# Side-chain replacements in a minibinder against DNA-deoxyinosine glycosylase

The target is DNA-deoxyinosine glycosylase from Gammaproteobacteria.

Target sequence: MPGFPPLLGENADVLILGSMPSQRSLASRQYYAHPQNSFWWLMSKLCDFDSTLDYRNRAKRLTAAGYAVWDVLYDCERPGSLDSAIHRDGQTPNAFAALLAEHPEIRLLAFNGAAAEKLFHRHCGELIKRLELSSVRLPSSSPAMAILSKTQKLEQWRKLLT

Starting binder: SKEEKKFRKKLFEKLAKGLYKLGKKIIKKIEEDPEKKEAAKRLLKIVIKVLKLLKQLYENLDLDSSFAIDITEFIDEVEKRLN

Computed backbone of the complex, before any changes:
Amino acid sequence: MPGFPPLLGENADVLILGSMPSQRSLASRQYYAHPQNSFWWLMSKLCDFDSTLDYRNRAKRLTAAGYAVWDVLYDCERPGSLDSAIHRDGQTPNAFAALLAEHPEIRLLAFNGAAAEKLFHRHCGELIKRLELSSVRLPSSSPAMAILSKTQKLEQWRKLLT
Amino acid sequence: SKEEKKFRKKLFEKLAKGLYKLGKKIIKKIEEDPEKKEAAKRLLKIVIKVLKLLKQLYENLDLDSSFAIDITEFIDEVEKRLN
């Protein structure tokens, strides 16, 4: 199962995008399920909720605050070469044109990391221009992105509050 | 075989983890000691070059996306500090 549906509420303002769901996220059916991934901690600070809430309640607080979550890719033939321009044909983006048409209140695309931003522009860059959407790249919430502390990541993720 | 791919995956992940730790230490040295900034930047460029090579070798194994994504994100953040 290469991808799954967006986490989305009625009044989504900001759509947060990763590159592709991890195997742990797919197995648990939860976005950013790795315990060391700082996504939920970061959003808990931005949305003022307790990060120790269970997933359902965290997701509820997130969407109530106007955030939606998805990933750029639905499927990828060569997942080990995800960010390679040469293998674009083996990459299947999610149906962003349909989602954004259904949710015109979304005004900002927030890329959770550089890989997500690159993939989105590769597959969907004309859509941003056509819809006049704003975008921002944020430092990845992945635990491998250990150069920045959680507090330093939060400083940059606060861009979402503007 | 599956067992060989699993072993090679773990080996690449261990090598990458070591390079992440080294890169983090070099960045901390840059921030703490401005006199050694240019030498530290040269070392950091070497770390990036090795990580790019490791990523290319991993792509030939075509295992999963998390390894390549993690390397890409690390390099992106490190390169900001080279400017």

All structures and binding effects described here are computed, so however plausible they seem, they are predictions and not measurements.

## The third helix and its surroundings

Round 1 applies E31K/S65P to the starting binder. Glu31, in the first helix, has no lasting contact with the target, while Ser65, in the third, rests against target Pro79 and Leu82. The variant ranks far worse, and no reliable binding arrangement emerges. Proline lacks a backbone amide hydrogen and may disturb the helix, but the charge reversal at position 31 could also contribute. The starting sequence remains the working design.

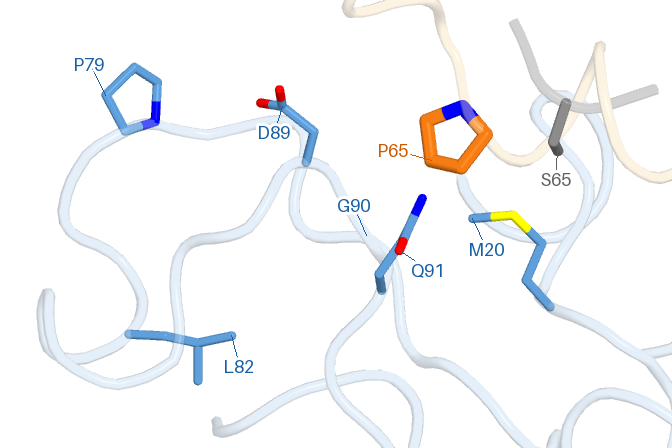
S65P near target Met20, Pro79 and Leu82, with the old side chain in gray, the new one in orange and target residues in blue. The close-ups each come from a single predicted structure, whose polar contacts are dashed; the text follows the consensus of the predictions, so the two can differ.

Round 2 tests I69N/T72E. Binder Ile69 lies against target Ser19 and Leu82, and binder Thr72 hydrogen-bonds to target Asp83. The modelled interaction gets weaker, and the pair is dropped. The variant's placement is uncertain. A glutamate next to that aspartate might be repelled, although this round cannot separate the two replacements.

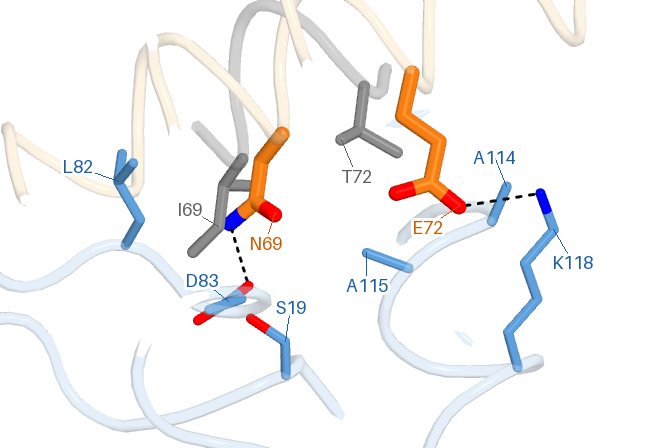
I69N/T72E with target Ser19, Leu82, Asp83 and Ala115.

Round 3 combines I69N/E73D. Ile69 again starts against target Ser19 and Leu82, while binder Glu73 touches target Gly113, Ala114 and Ser140 and hydrogen-bonds to the backbone of Ala114 and Ala115. This variant ranks better and becomes the working design.

The new Asn69 hydrogen-bonds to target Ser19 and lies against both it and Ala115. Asp73 keeps the backbone hydrogen bonds and the contacts with target Gly113 and Ser140. In the binder's first helix, Tyr20 now meets target Ala144 and Lys24 meets target Ile147. A polar partner for the serine and a shorter acid may together let the binder settle more closely, though neither can take the credit alone. Since I69N appears here too, T72E becomes the likelier liability in round 2.

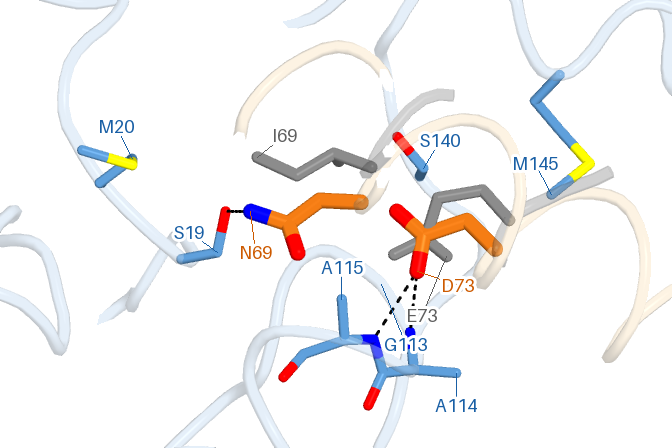
I69N/E73D with target Ser19, Gly113, Ala114, Ala115 and Ser140.

## The Ala144 loop and the Gly113–Ala115 backbone

In round 4, Y20K replaces the binder tyrosine that rests on target Ala144. The modelled interaction becomes much weaker, and Tyr20 stays. No dependable complex is predicted. A flexible, charged lysine is probably a poor substitute for a broad ring over a small nonpolar side chain, and the ring may also support the binder's own fold.

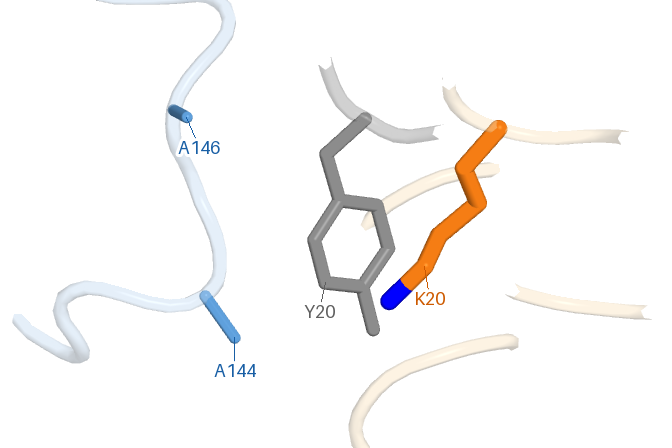
Y20K beside target Ala144 and Ala146.

Round 5 introduces S65P/D73S. Binder Ser65 now only grazes target Met20, whereas Asp73 bonds to the backbone of target Ala114 and Ala115. The result ranks far worse and is discarded. With no trustworthy placement to inspect, the cause is open: serine lacks the charge and reach of aspartate, but the proline was also present in the large decline of round 1.

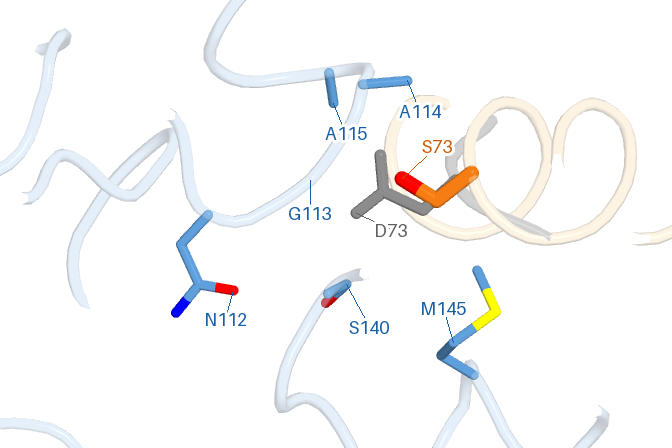
D73S with target Gly113, Ala114, Ala115 and Ser140.

Round 6 makes R81Q, at a binder arginine that leans on target Ile147. The ranking is essentially unchanged, and the working design keeps Arg81. The glutamine merely brushes target Ile147 and Leu148, which suggests that neither the arginine's charge nor its packing matters much here.

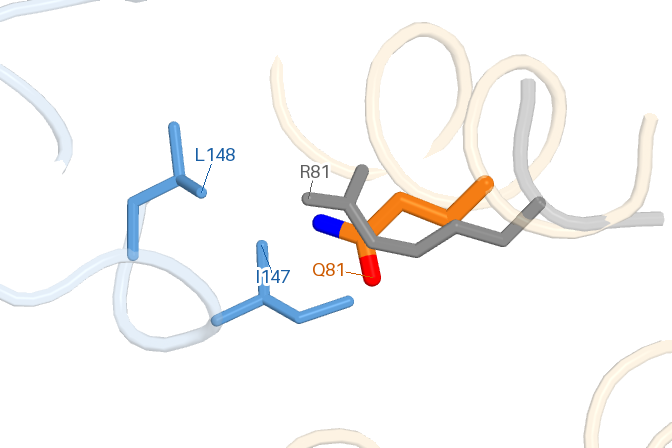
R81Q next to target Ile147 and Leu148.

Round 7 pairs Y20H/D70E. Both original residues touch target Ala144, and binder Asp70 also hydrogen-bonds to target Ser142. The modelled interaction weakens sharply, so neither replacement is kept. The variant cannot be positioned with confidence. Glutamate preserves the charge but may overshoot the serine, while histidine offers a smaller, more polar ring than tyrosine. Either could be responsible.

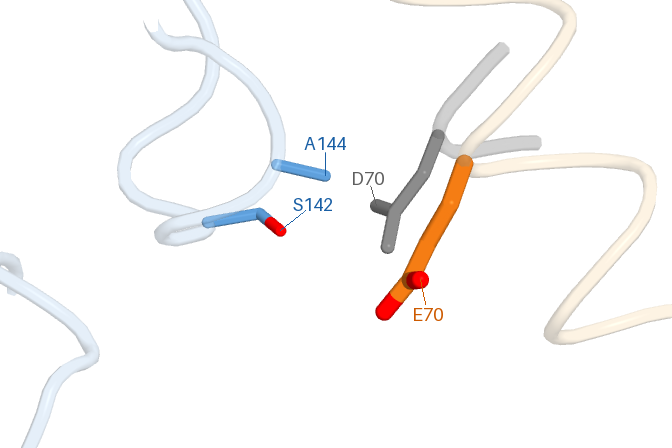
D70E beside target Ser142 and Ala144.

## The patch formed by Met145, Ile147 and Leu148

Round 8 tries D70Q/E77W, altering the aspartate bonded to target Ser142 and the glutamate that lies across target Met145, Ile147 and Leu148. This variant ranks far worse and is set aside. It has no well-defined position on the target. Tryptophan might seem suited to a hydrophobic patch, but its rigid bulk may not fit, and the longer, neutral glutamine may forfeit the bond to the serine.

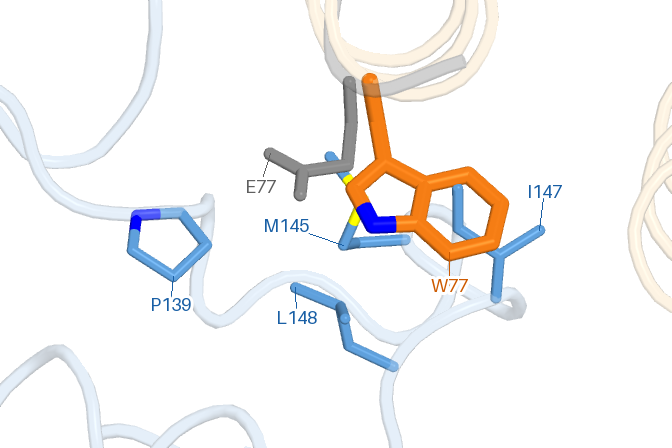
E77W, laid onto the earlier design's pose, with target Pro139, Met145, Ile147 and Leu148.

Round 9 changes that binder glutamate alone, with E77I opposite the same hydrophobic residues. The modelled interaction is much weaker, and Glu77 is retained. Again no convincing complex forms, so hydrophobic neighbours do not guarantee that a hydrophobic replacement will help. Glutamate may lay its unbranched carbon chain along the patch while its charged tip stays in water, which neither isoleucine nor tryptophan could imitate.

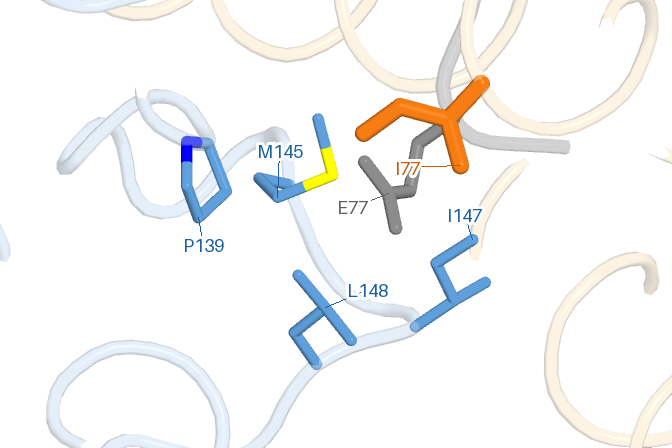
E77I, superimposed on the earlier design's pose, with target Pro139, Met145, Ile147 and Leu148.

## Around Ala114, Ala115 and Ala144

Round 10 makes T72D. In the working design, binder Thr72 sits against target Ala115. The variant ranks worse and is not adopted. The aspartate holds no persistent contact, perhaps because it lacks the methyl group that threonine can offer to an alanine. Both acids tried at this position accompany a decline, although only this one is tested alone.

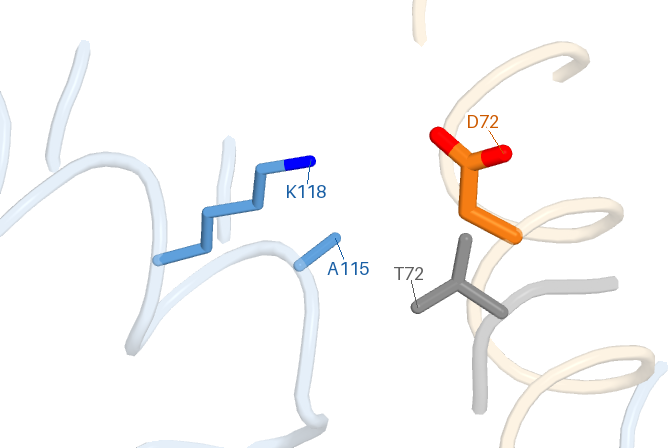
T72D near target Ala115 and Lys118.

Round 11 applies D73F/D76F. Binder Asp73 bonds to the target backbone at Ala114 and Ala115, and binder Asp76 touches target Ala114 and forms a salt bridge with target Arg137. A large weakening of the modelled interaction follows, and both aspartates stay. The prediction settles on no reliable arrangement. Phenylalanine can supply neither the hydrogen bonds nor the salt bridge, though the share of each loss is unknown.

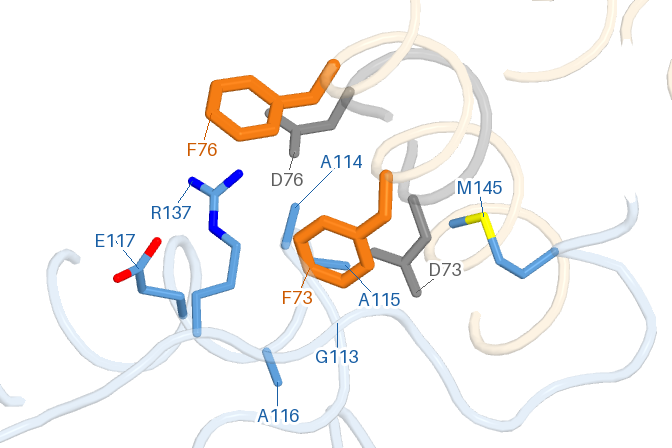
D73F/D76F, placed on the earlier design's pose, with target Gly113, Ala114, Ala115 and Arg137.

Round 12 returns to the binder tyrosine on target Ala144 with Y20M. The design ranks worse, so the tyrosine is kept. The new methionine finds no stable contact, although binder Lys24 picks up one with target Ala146. Methionine is less damaging than lysine was, suggesting that nonpolar character helps but does not replace the size and shape of the ring.

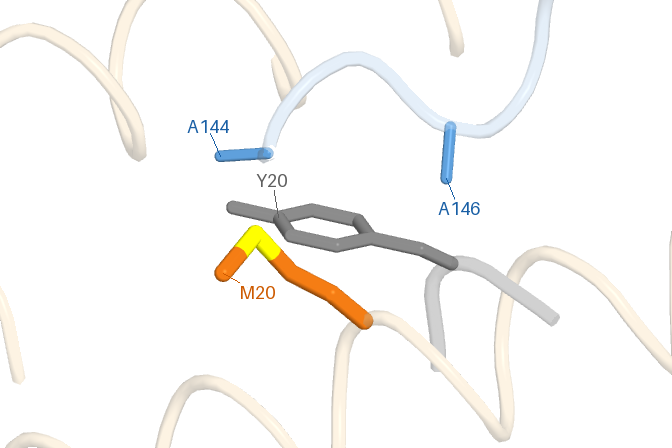
Y20M beside target Ala144 and Ala146.

Round 13 tests D73L by itself, at the residue that touches target Gly113 and Ser140 and bonds to the Ala114–Ala115 backbone. The modelled interaction gets far weaker, and Asp73 remains. No credible placement is found. Leucine branches like aspartate but cannot accept hydrogen bonds, so it would probably leave the target's backbone amides without a partner. This fits the pattern so far, in which the binder is placed reliably only with an acid here.

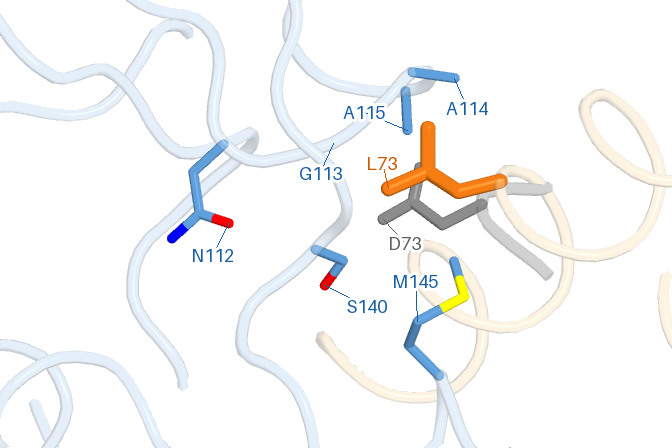
D73L, overlaid on the earlier design's pose, with target Gly113, Ala114, Ala115 and Ser140.

Round 14 brings together Y20H/D76S, replacing the tyrosine on target Ala144 and the aspartate paired with target Arg137. The combination ranks far worse and is dropped. Its binding geometry is unresolved. Serine cannot form the salt bridge, but the histidine also featured in the large decline of round 7, so the importance of Asp76 is suggested without being isolated.

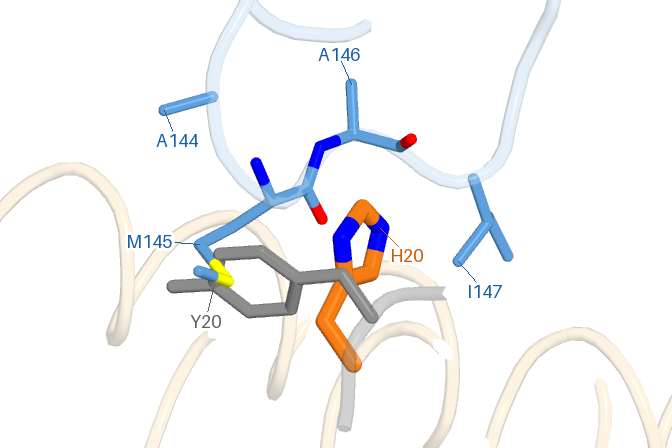
Y20H with target Ala144, Met145, Ala146 and Ile147.

## Ile147, Ala146 and the Ser19 side

Round 15 makes V78A, at a binder valine that has only a glancing contact with target Ile147. The modelled interaction gets stronger, and this variant becomes the working design. The alanine's contact is just as faint. Elsewhere, binder Lys24 leaves target Ile147, and binder Lys80 no longer sits close to the similarly charged target Arg137. Relief of that repulsion may help, as may alanine's preference for helices, but the contacts at position 78 do not explain the gain.

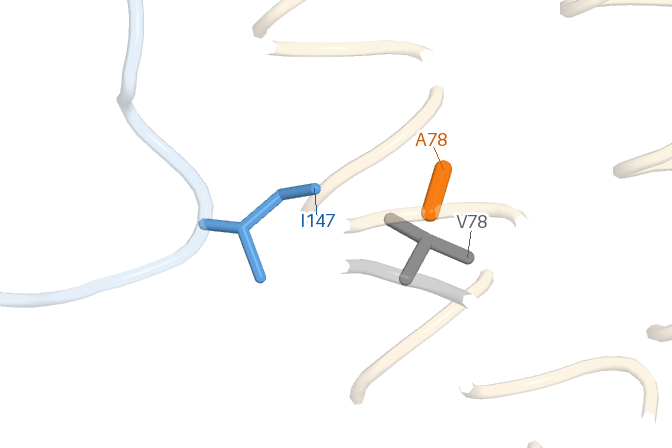
V78A next to target Ile147.

Round 16 examines N69Y/D73M. Binder Asn69 hydrogen-bonds to target Ser19 and touches Ala115, and binder Asp73 still engages the Ala114–Ala115 backbone. The variant ranks far worse and is not carried forward. It lacks a dependable position on the target. Methionine, like leucine, cannot stand in for the carboxylate, which may be explanation enough. Any additional crowding by the tyrosine cannot be judged separately.

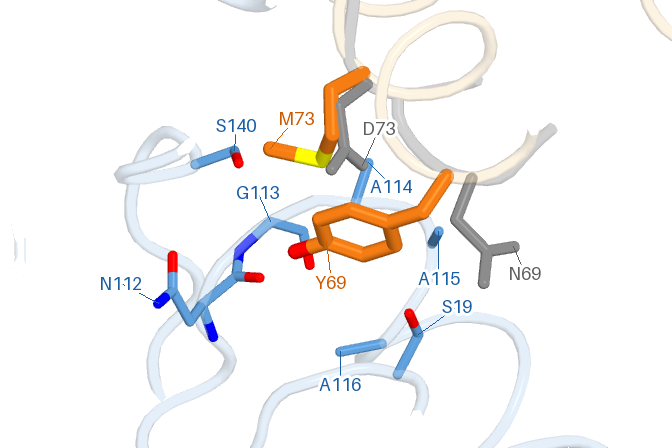
N69Y/D73M, laid onto the earlier design's pose, with target Ser19, Gly113, Ala114, Ala115 and Ser140.

Round 17 applies K6E/K24I in the binder's first helix. Lys6 has no regular contact with the target, and Lys24 now rests on target Ala146. The variant ranks better and takes over as the working design. Ile24 covers both target Ala146 and Ile147, binder Asp73 gains a hydrogen bond to target Ser140, and Glu6 stays out of contact. Better hydrophobic packing by the isoleucine is the most direct reading, but the charge reversal at position 6 may also contribute.

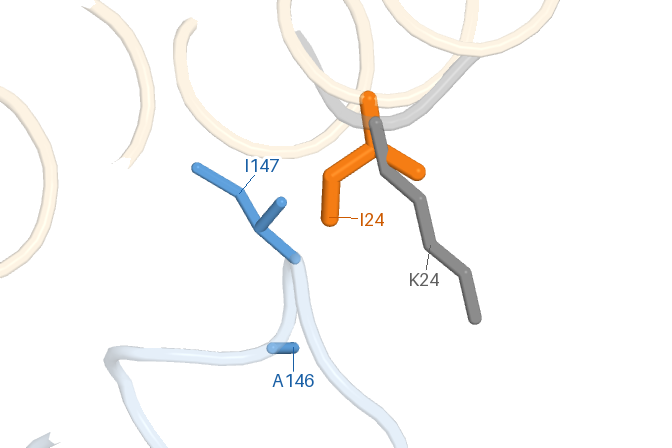
K24I against target Ala146 and Ile147.

## The resulting design

The best design overall carries K6E/K24I/I69N/E73D/V78A. It ranks far better than the starting binder, and its interface is predicted with confidence.

Final binder: SKEEKEFRKKLFEKLAKGLYKLGIKIIKKIEEDPEKKEAAKRLLKIVIKVLKLLKQLYENLDLDSSFANDITDFIDEAEKRLN

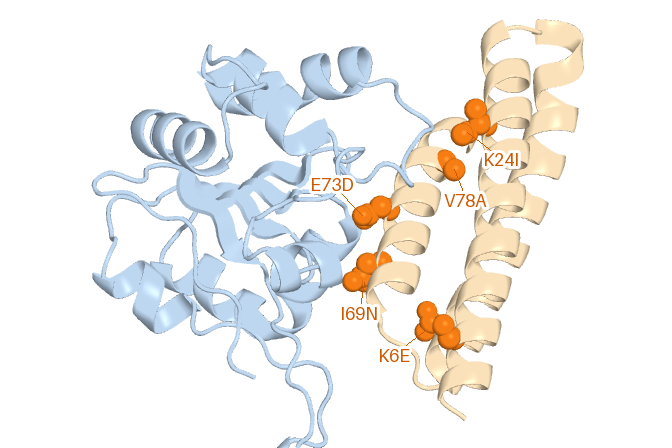
The whole final complex, with the target in pale blue, the binder in pale orange and the side chains that differ from the start as orange spheres.

## What the target asks of a binder

The predictions favor a helix that presents short polar side chains to specific partners. The best-supported requirement is an acid at binder position 73, where aspartate bonds to target Ser140 and the backbone of Ala114 and Ala115. Around it, binder Asn69 pairs with target Ser19, Asp70 with target Ser142 and Asp76 with target Arg137, although these positions are only ever changed in combination. Binder Thr72 supplies a small neutral contact with target Ala115.

The target's loop from Ala144 to Leu148 provides the nonpolar part of the interface. Binder Ile24, Ile27 and Phe74 gather on target Ile147, while binder Glu77 lies across target Met145, Ile147 and Leu148. Alanine is preferred to valine at position 78, and position 81 tolerates glutamine. Tyrosine is the best residue tried at position 20, even though it is not among the final design's main contacts.

The predictions argue against a nonpolar residue at binder position 73, an acid at 72, isoleucine at 77, and lysine or methionine at 20. On the weaker evidence of paired replacements, they also discourage proline at 65, histidine at 20, a longer side chain at 70, loss of the charge at 76 and tryptophan at 77.